The target is the protein archease, from an unclassified member of candidate division Zixibacteria.

Target sequence: MKSGYKYLDEIAPADQAFEAWGNTLEELFSSCAKATFEVVTDLSKVEPGESIPLKIEAETLEELLYLFLSEIIYLKDTERSLFNKFDLRIEAGKEFRLSGKVSGEKIDSEKHVLKTDVKAVTYHQFQVKKRKDGYYARVVLDL

Starting minibinder: DDEDEDEDENEEEIRRFMRLVQMLYNQFIRYYWAFRDRSSSSGSDSDDGSERELKRLWRFIKSLRRFVFRKARQ

The predicted pose of the binder on its target:
Amino acid sequence: MKSGYKYLDEIAPADQAFEAWGNTLEELFSSCAKATFEVVTDLSKVEPGESIPLKIEAETLEELLYLFLSEIIYLKDTERSLFNKFDLRIEAGKEFRLSGKVSGEKIDSEKHVLKTDVKAVTYHQFQVKKRKDGYYARVVLDL
Amino acid sequence: DDEDEDEDENEEEIRRFMRLVQMLYNQFIRYYWAFRDRSSSSGSDSDDGSERELKRLWRFIKSLRRFVFRKARQ
Repeated sequence: MKSGYKYLDEIAPADQAFEAWGNTLEELFSSCAKATFEVVTDLSKVEPGESIPLKIEAETLEELLYLFLSEIIYLKDTERSLFNKFDLRIEAGKEFRLSGKVSGEKIDSEKHVLKTDVKAVTYHQFQVKKRKDGYYARVVLDL
Repeated sequence: DDEDEDEDENEEEIRRFMRLVQMLYNQFIRYYWAFRDRSSSSGSDSDDGSERELKRLWRFIKSLRRFVFRKARQ
């Protein structure tokens, strides 16, 4: 199965929902991150020139994904940067741990196509499921 | 019936509160950059104090988001 994402029809104009999938947790999280940043920009115009390390712990997989997406949106705003590469390692046990790095570059209005800002990830309809053939998530973003 | 309506109102109140928290946080980020941009044009010291306080605020926001997320899932 190839990892990926698709956007869903919206209930309201200020939201964007997507479904995402991957064979591993790392692929699923990367798919979600890419779905998030493709709302903001044309990812083909972003180069992964600088990296920012991440470390996140959570009690559940859903909480881990929620906190991960919250963190990369925070970094987008505080570093004025766009990210297109996500090198992640996720350890699942009694607790879930994510480590790794996100890579991208500072926003450059002459280089990057800026589409729609993403203000936050919401908990509305937030879902992560393990299936026979991999992992699936549904996420609603606040625009 | 009344309990169901109260729970729906409580959930809506929490969502409104979290939107407000997010709006305030986004305003602090804008303020931080406006201050940093003026300081950079002066050509001088990095503002380790402002950055440190922003990180403290983000840690608090993360704790609050985690708490609300867990409550919404119960």

Every structure and every effect on binding here is a computational prediction, and none has been measured.

## Variant 1: R15Y and R70I

The predicted verdict on R15Y with R70I is an impaired binder. In the starting design, Arg15 on the binder's first helix rests against the target's Tyr123, while Arg70 on the second helix forms salt bridges with the target's Glu59 and Glu63. The variant has no reliable placement on the target, so its contacts can't be read. Isoleucine cannot pair with those acids, which makes R70I a plausible cause, but R15Y may contribute too. The starting design remains the running best.

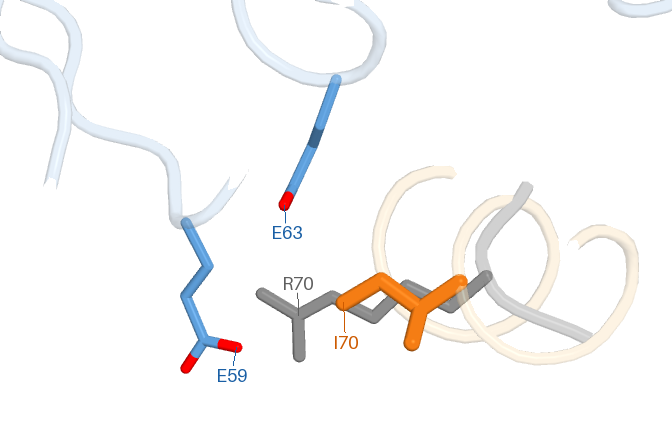
R70I beside the target's Glu59 and Glu63, with the old side chain in gray, the new one in orange and target residues in blue. Dashes in these pictures mark polar contacts in a single prediction; a bond that most other predictions lack is treated as absent in the text.

## Variant 2: R70E

Swapping in R70E alone is predicted to leave a much weaker binder, with no dependable pose. The mutation replaces the positive partner of the target's Glu59 and Glu63 with another negative charge. The likely cost is twofold: the salt bridges go, and repulsion takes their place. The mutation is dropped.

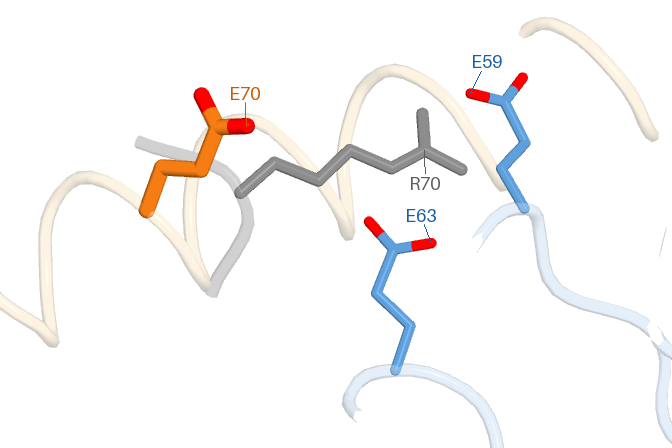
R70E with the target's Glu59 and Glu63.

## Variant 3: Q22M and R70L

The Q22M and R70L variant is a drop, as it is expected to bind worse. Gln22, on the binder's first helix, hydrogen bonds to the backbone of the target's Lys119 and lies against Ala120. Methionine is similar in size but lacks the amide for that bond, and leucine at binder position 70 offers no charge to the target's glutamates. The model can't settle on a pose, and either mutation could be responsible. Still, every replacement of Arg70 so far has come with a predicted loss.

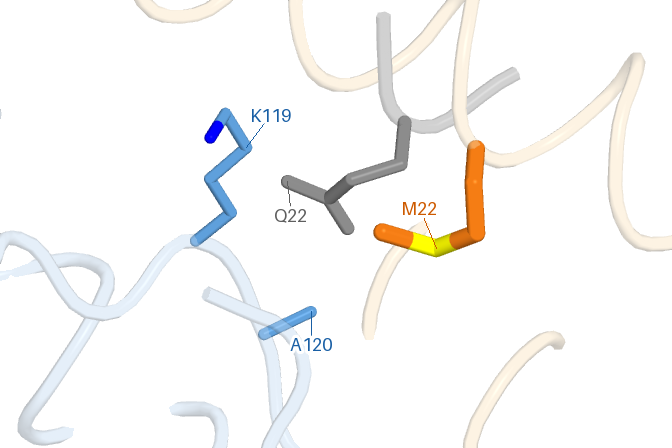
Q22M near the target's Lys119 and Ala120, with the variant laid onto the earlier design's pose.

## Variant 4: F69L

For F69L, the model expects binding to fall sharply. Phe69, on the binder's second helix, nestles among the target's Glu62, Glu63, Tyr66, Tyr123 and Phe126. Leucine is also hydrophobic, yet the variant finds no convincing pose. My inference is that this aromatic-rich site needs the size and flat face of a ring, which a smaller, branched side chain can't supply. Phe69 stays.

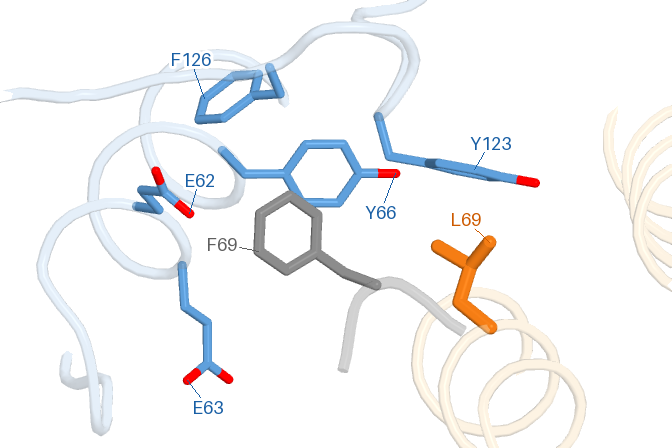
F69L among the target's Glu62, Glu63, Tyr66, Tyr123 and Phe126, with the variant laid onto the earlier design's pose.

## Variant 5: E11L

As for E11L, the binder is predicted to bind about as well as before. Glu11, on the binder's first helix, only grazes the target's Tyr123, and leucine does the same. Leucine can pack well against a tyrosine, but this position seems too peripheral to benefit. The starting design is still the running best.

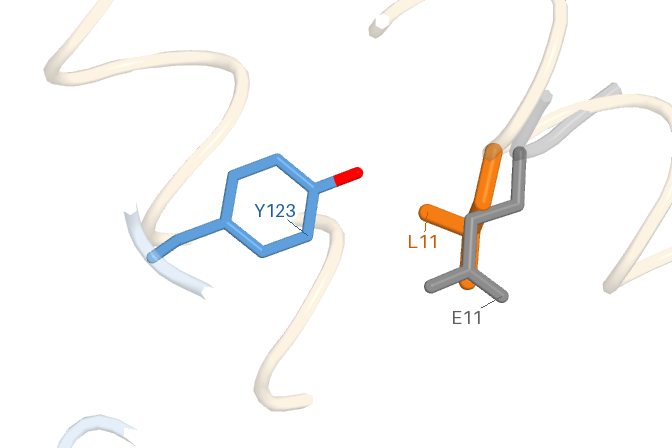
E11L near the target's Tyr123.

## Variant 6: W58Y and R65Q

The predicted verdict on W58Y with R65Q is a greatly improved binder. Both positions are on the binder's second helix. Trp58 lies against the target's Ser70 and Tyr74 and hydrogen bonds to Glu71. The smaller Tyr58 keeps the Glu71 bond and the Tyr74 packing but lets go of Ser70. Arg65 hydrogen bonds to the target's Tyr66, Ser70 and Val121 backbone, whereas Gln65 merely brushes Tyr66 and Ser70.

Locally that looks like a loss, but the binder's first helix changes its contacts too. Its Met18 now meets the target's Tyr123, its Tyr25 hydrogen bonds to Asp77, and its Phe28 reaches Tyr74. In exchange, the binder's Gln22 no longer rests on the target's Ala120, and its Asp37 loses a salt bridge to Arg80. Perhaps the smaller side chains let the helices seat better, though neither mutation can be credited alone. Both are carried forward in the new running best.

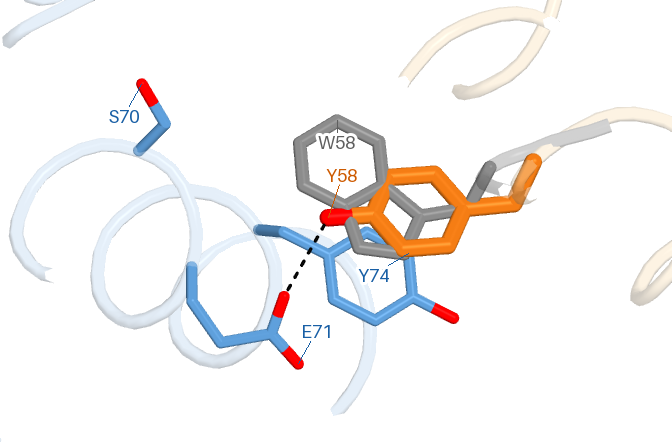
W58Y with the target's Ser70, Glu71 and Tyr74.

## Variant 7: M18F

Swapping in M18F is predicted to give a stronger binder. Met18, on the binder's first helix, has just come into contact with the target's Tyr123. Phenylalanine keeps that contact and adds the neighbouring Thr122. A broad, rigid ring probably covers this target loop better than a flexible methionine does. As the only change, M18F earns the credit, and it joins W58Y and R65Q in the running best.

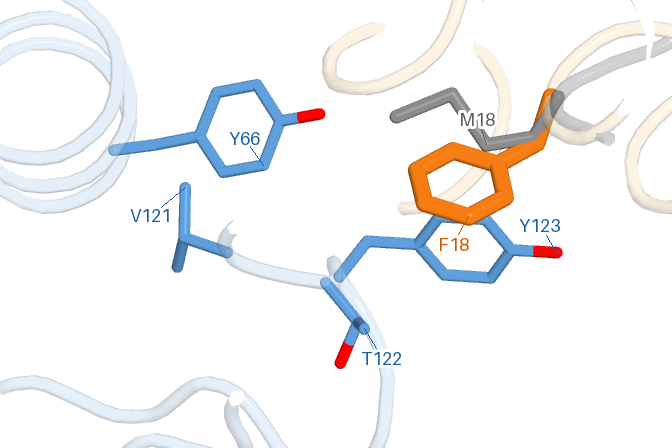
M18F with the target's Tyr66, Val121, Thr122 and Tyr123.

## Variant 8: F69R

The F69R variant is a drop, with much worse predicted binding and no trustworthy pose. Arginine might seem a fair match for the target's Glu62 and Glu63, but the binder's Phe69 also touches the rings of Tyr66, Tyr123 and Phe126. A flexible, charged side chain is presumably a poor filler for that space. Together with F69L, this suggests that neither hydrophobicity nor length alone substitutes for the ring.

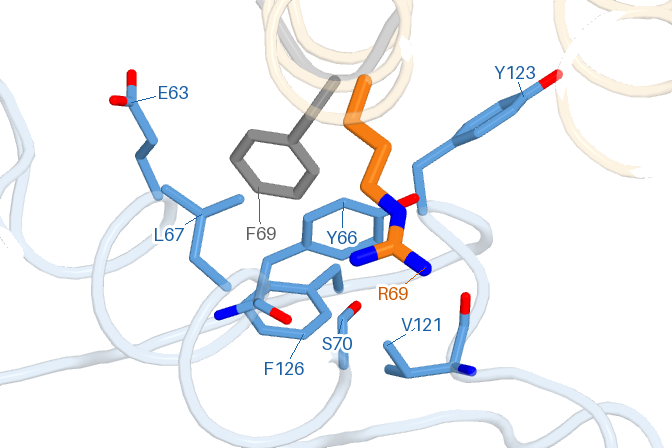
F69R amid the target's Glu63, Tyr66, Tyr123 and Phe126, with the variant laid onto the earlier design's pose.

## Variant 9: D2F

For D2F, the model expects binding to hold. Asp2 sits in the acidic loop at the binder's N-terminus and has no lasting contact with the target. Phenylalanine finds none either, so the added ring has nothing to work with. The running best is unchanged.

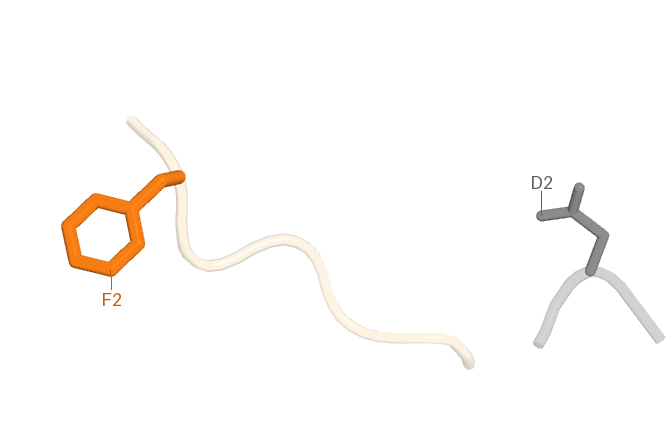
D2F, with the old binder laid onto the new pose and no target residue close enough to draw.

## Variant 10: I29K

As for I29K, the binder ends up with far weaker predicted binding. Ile29, on the binder's first helix, sits against the target's Asp77. Lysine keeps that contact and adds a salt bridge, and the binder's Trp33 also comes to lean on Asp77. On the second helix, however, the binder's Lys62 loses its salt bridge to the target's Glu71, and its Arg70 stops packing against Glu59.

A long, charged side chain here may be costly to bury, or may nudge the binder out of position. Either way, a new salt bridge does not guarantee a better interface. Ile29 is retained.

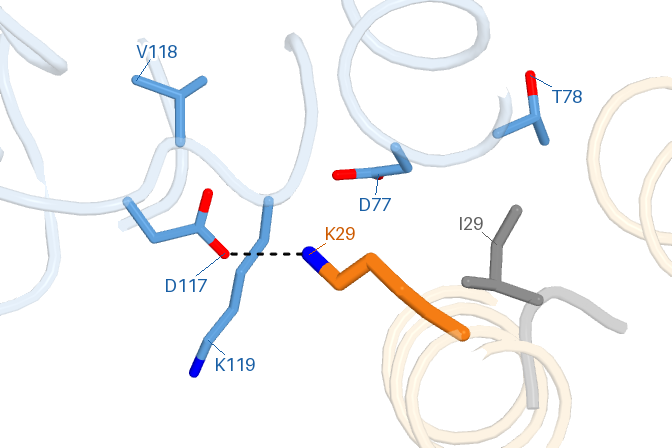
I29K with the target's Asp77, Thr78, Asp117, Val118 and Lys119.

## Variant 11: W33Y and Q65K

The predicted verdict on W33Y with Q65K is a badly impaired binder. Trp33, on the binder's first helix, hydrogen bonds to the backbone of the target's Asp77 and lies across Thr78 and Arg80. Tyrosine has a smaller ring and its hydrogen bond donor sits elsewhere, so it may not manage both jobs. Lysine puts a long, positive side chain back at binder position 65, where glutamine only skims the target's Tyr66 and Ser70. With no clear pose and two changes at once, the blame can't be assigned. Neither is kept.

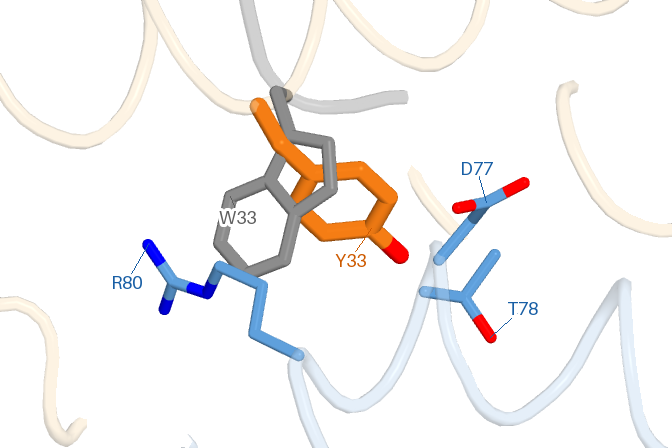
W33Y with the target's Asp77, Thr78 and Arg80.

## Variant 12: F35W

Swapping in F35W should leave an equally good binder, according to the prediction. Position 35 is on the binder's first helix, close in sequence to Trp33, but neither phenylalanine nor tryptophan engages the target consistently from there. The larger ring adds nothing to the interface and is not carried forward.

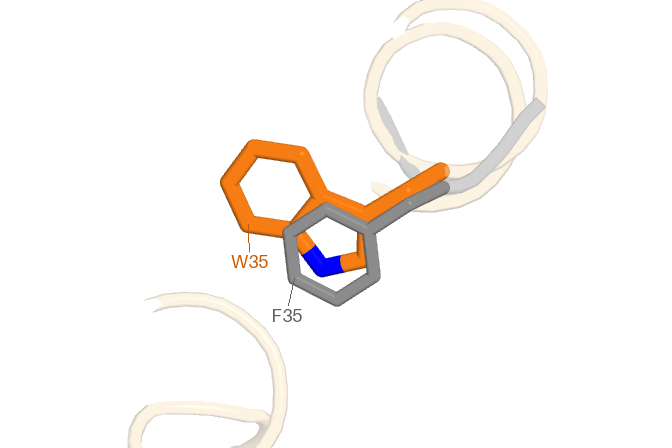
F35W, with no target residue near enough to be shown.

## Variant 13: K62R and R70P

The K62R and R70P variant is a drop, expected to bind far worse, and its position on the target is uncertain. On the binder's second helix, Lys62 forms a salt bridge with the target's Glu71, and arginine could in principle do likewise. Proline at binder position 70 removes the charge facing Glu59 and Glu63, and it also lacks the backbone NH that a helix relies on. R70P is the likelier culprit given the other Arg70 results, but K62R isn't tested alone.

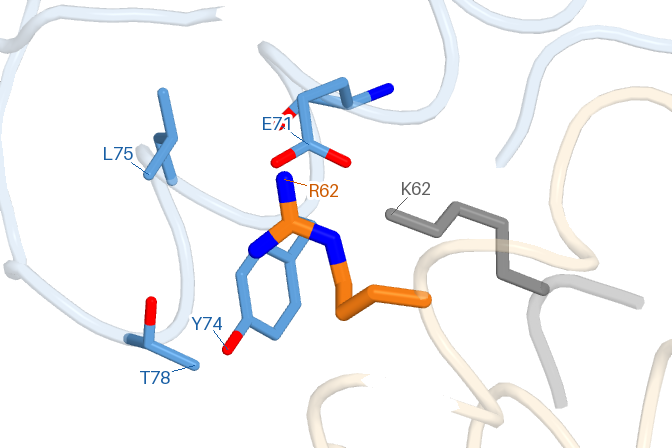
K62R with the target's Glu71, Tyr74, Leu75 and Thr78, the variant being laid onto the earlier design's pose.

## Variant 14: R15E and I29V

For R15E with I29V, the model expects binding to stay about level. In the running best, the binder's Arg15 makes only glancing contact with the target's Tyr123. Glu15 hydrogen bonds to Tyr123 and His124, and the binder's Arg19 picks up a salt bridge with the target's Asp142. At binder position 29, valine keeps the Asp77 contact, which suggests that a compact hydrophobic residue fits where lysine does not.

The extra polar contacts bring no net gain. They may only repay the cost of displacing water, or the two mutations may offset each other. The running best stands.

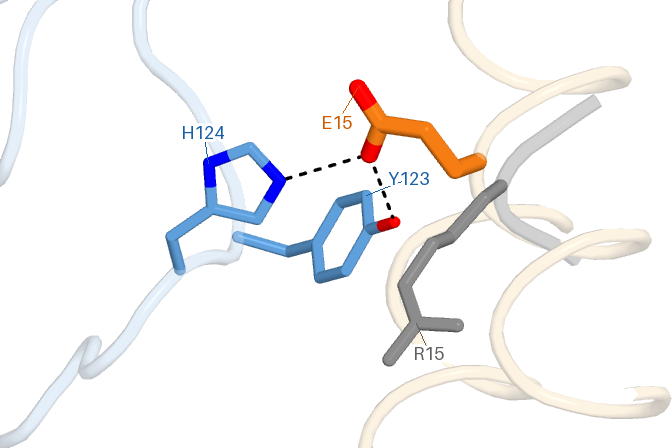
R15E with the target's Tyr123 and His124.

## Variant 15: D2F and D6S

As for D2F with D6S, predicted binding ends up about where it was. Both positions lie in the binder's N-terminal loop, and neither holds a contact with the target before or after. Removing these negative charges appears not to matter, and neither mutation is adopted.

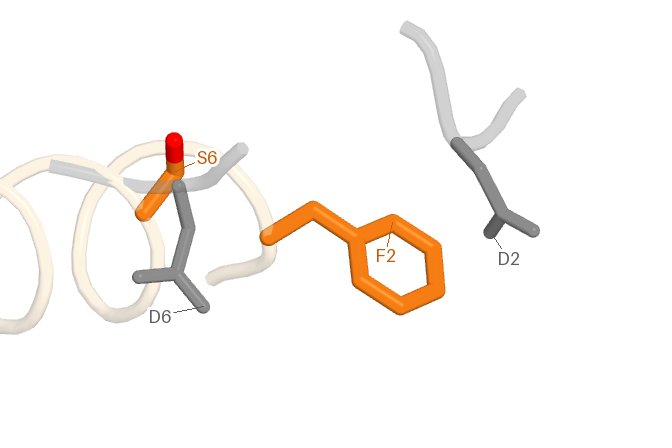
D2F and D6S, with the old binder laid onto the new pose and no target residue within drawing range.

## Variant 16: R15E and R16A

The predicted verdict on R15E with R16A is an equivalent binder. Glu15 again trades the binder's light touch on the target's Tyr123 for hydrogen bonds to Tyr123 and His124, and the salt bridge from the binder's Arg19 to the target's Asp142 reappears. Binder position 16 stays off the interface as either arginine or alanine. Seeing the same result with a different partner mutation suggests that these polar contacts add little. Neither mutation is carried forward.

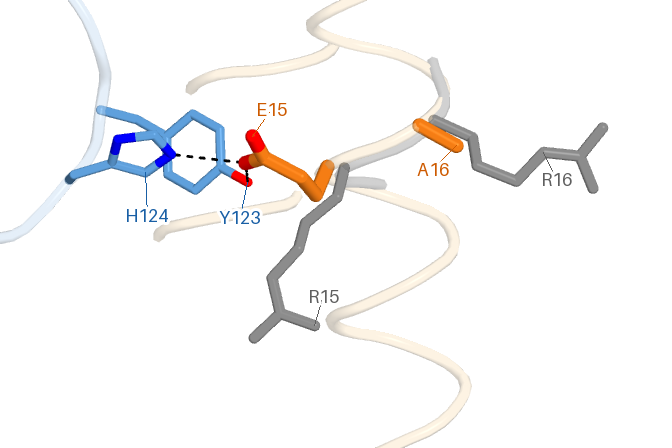
R15E and R16A, shown with the target's Tyr123 and His124.

## The overall best and what the target wants

The best design is variant 7, which carries M18F, W58Y and R65Q. It is predicted to bind far better than the start, and its interface is modelled with confidence.

Final sequence: DDEDEDEDENEEEIRRFFRLVQMLYNQFIRYYWAFRDRSSSSGSDSDDGSERELKRLYRFIKSLQRFVFRKARQ

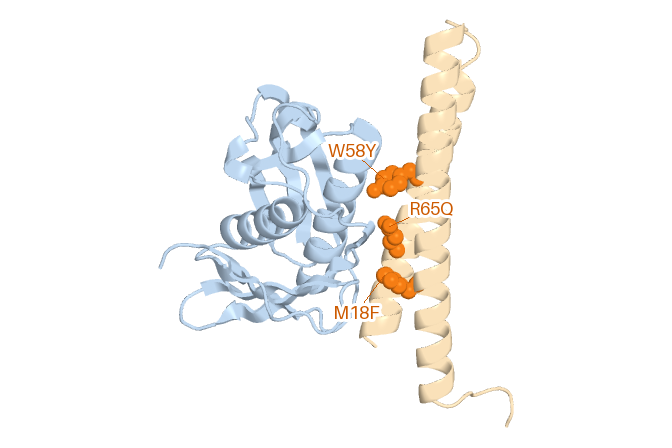
The whole final complex, with the target in pale blue, the binder in pale orange and the side chains that differ from the start as orange spheres.

The predictions favor aromatic rings around the target's Tyr123. The binder's Phe69 fills the site beside Tyr66 and Phe126, where leucine and arginine both fare much worse, and its Phe18 covers Thr122 and Tyr123. The binder's Ile14, Val68 and Ala72 add nonpolar contact with Tyr123.

They also favor positive charge facing the target's glutamates. The evidence is strongest for the binder's Arg70, opposite Glu59 and Glu63. The binder's Arg66 pairs with Glu63 and its Lys62 with Glu71, though neither is tested alone.

Around the target's Tyr74, Asp77 and Thr78, the favored surface is aromatic or compact and hydrophobic: the binder's Tyr25, Phe28, Ile29, Tyr32, Trp33 and Tyr58. Tyr58 and Gln65 are supported as a pair. The binder's Gln22, Trp33 and Arg73 hydrogen bond to the target's backbone and seem worth keeping, on less direct evidence.

The changes to avoid, going by the predictions, are losing the ring at binder position 69, removing or reversing the charge at 70, and putting lysine at 29. The mutations tried at binder positions 2, 6, 11, 16 and 35, along with R15E, offer little expected gain.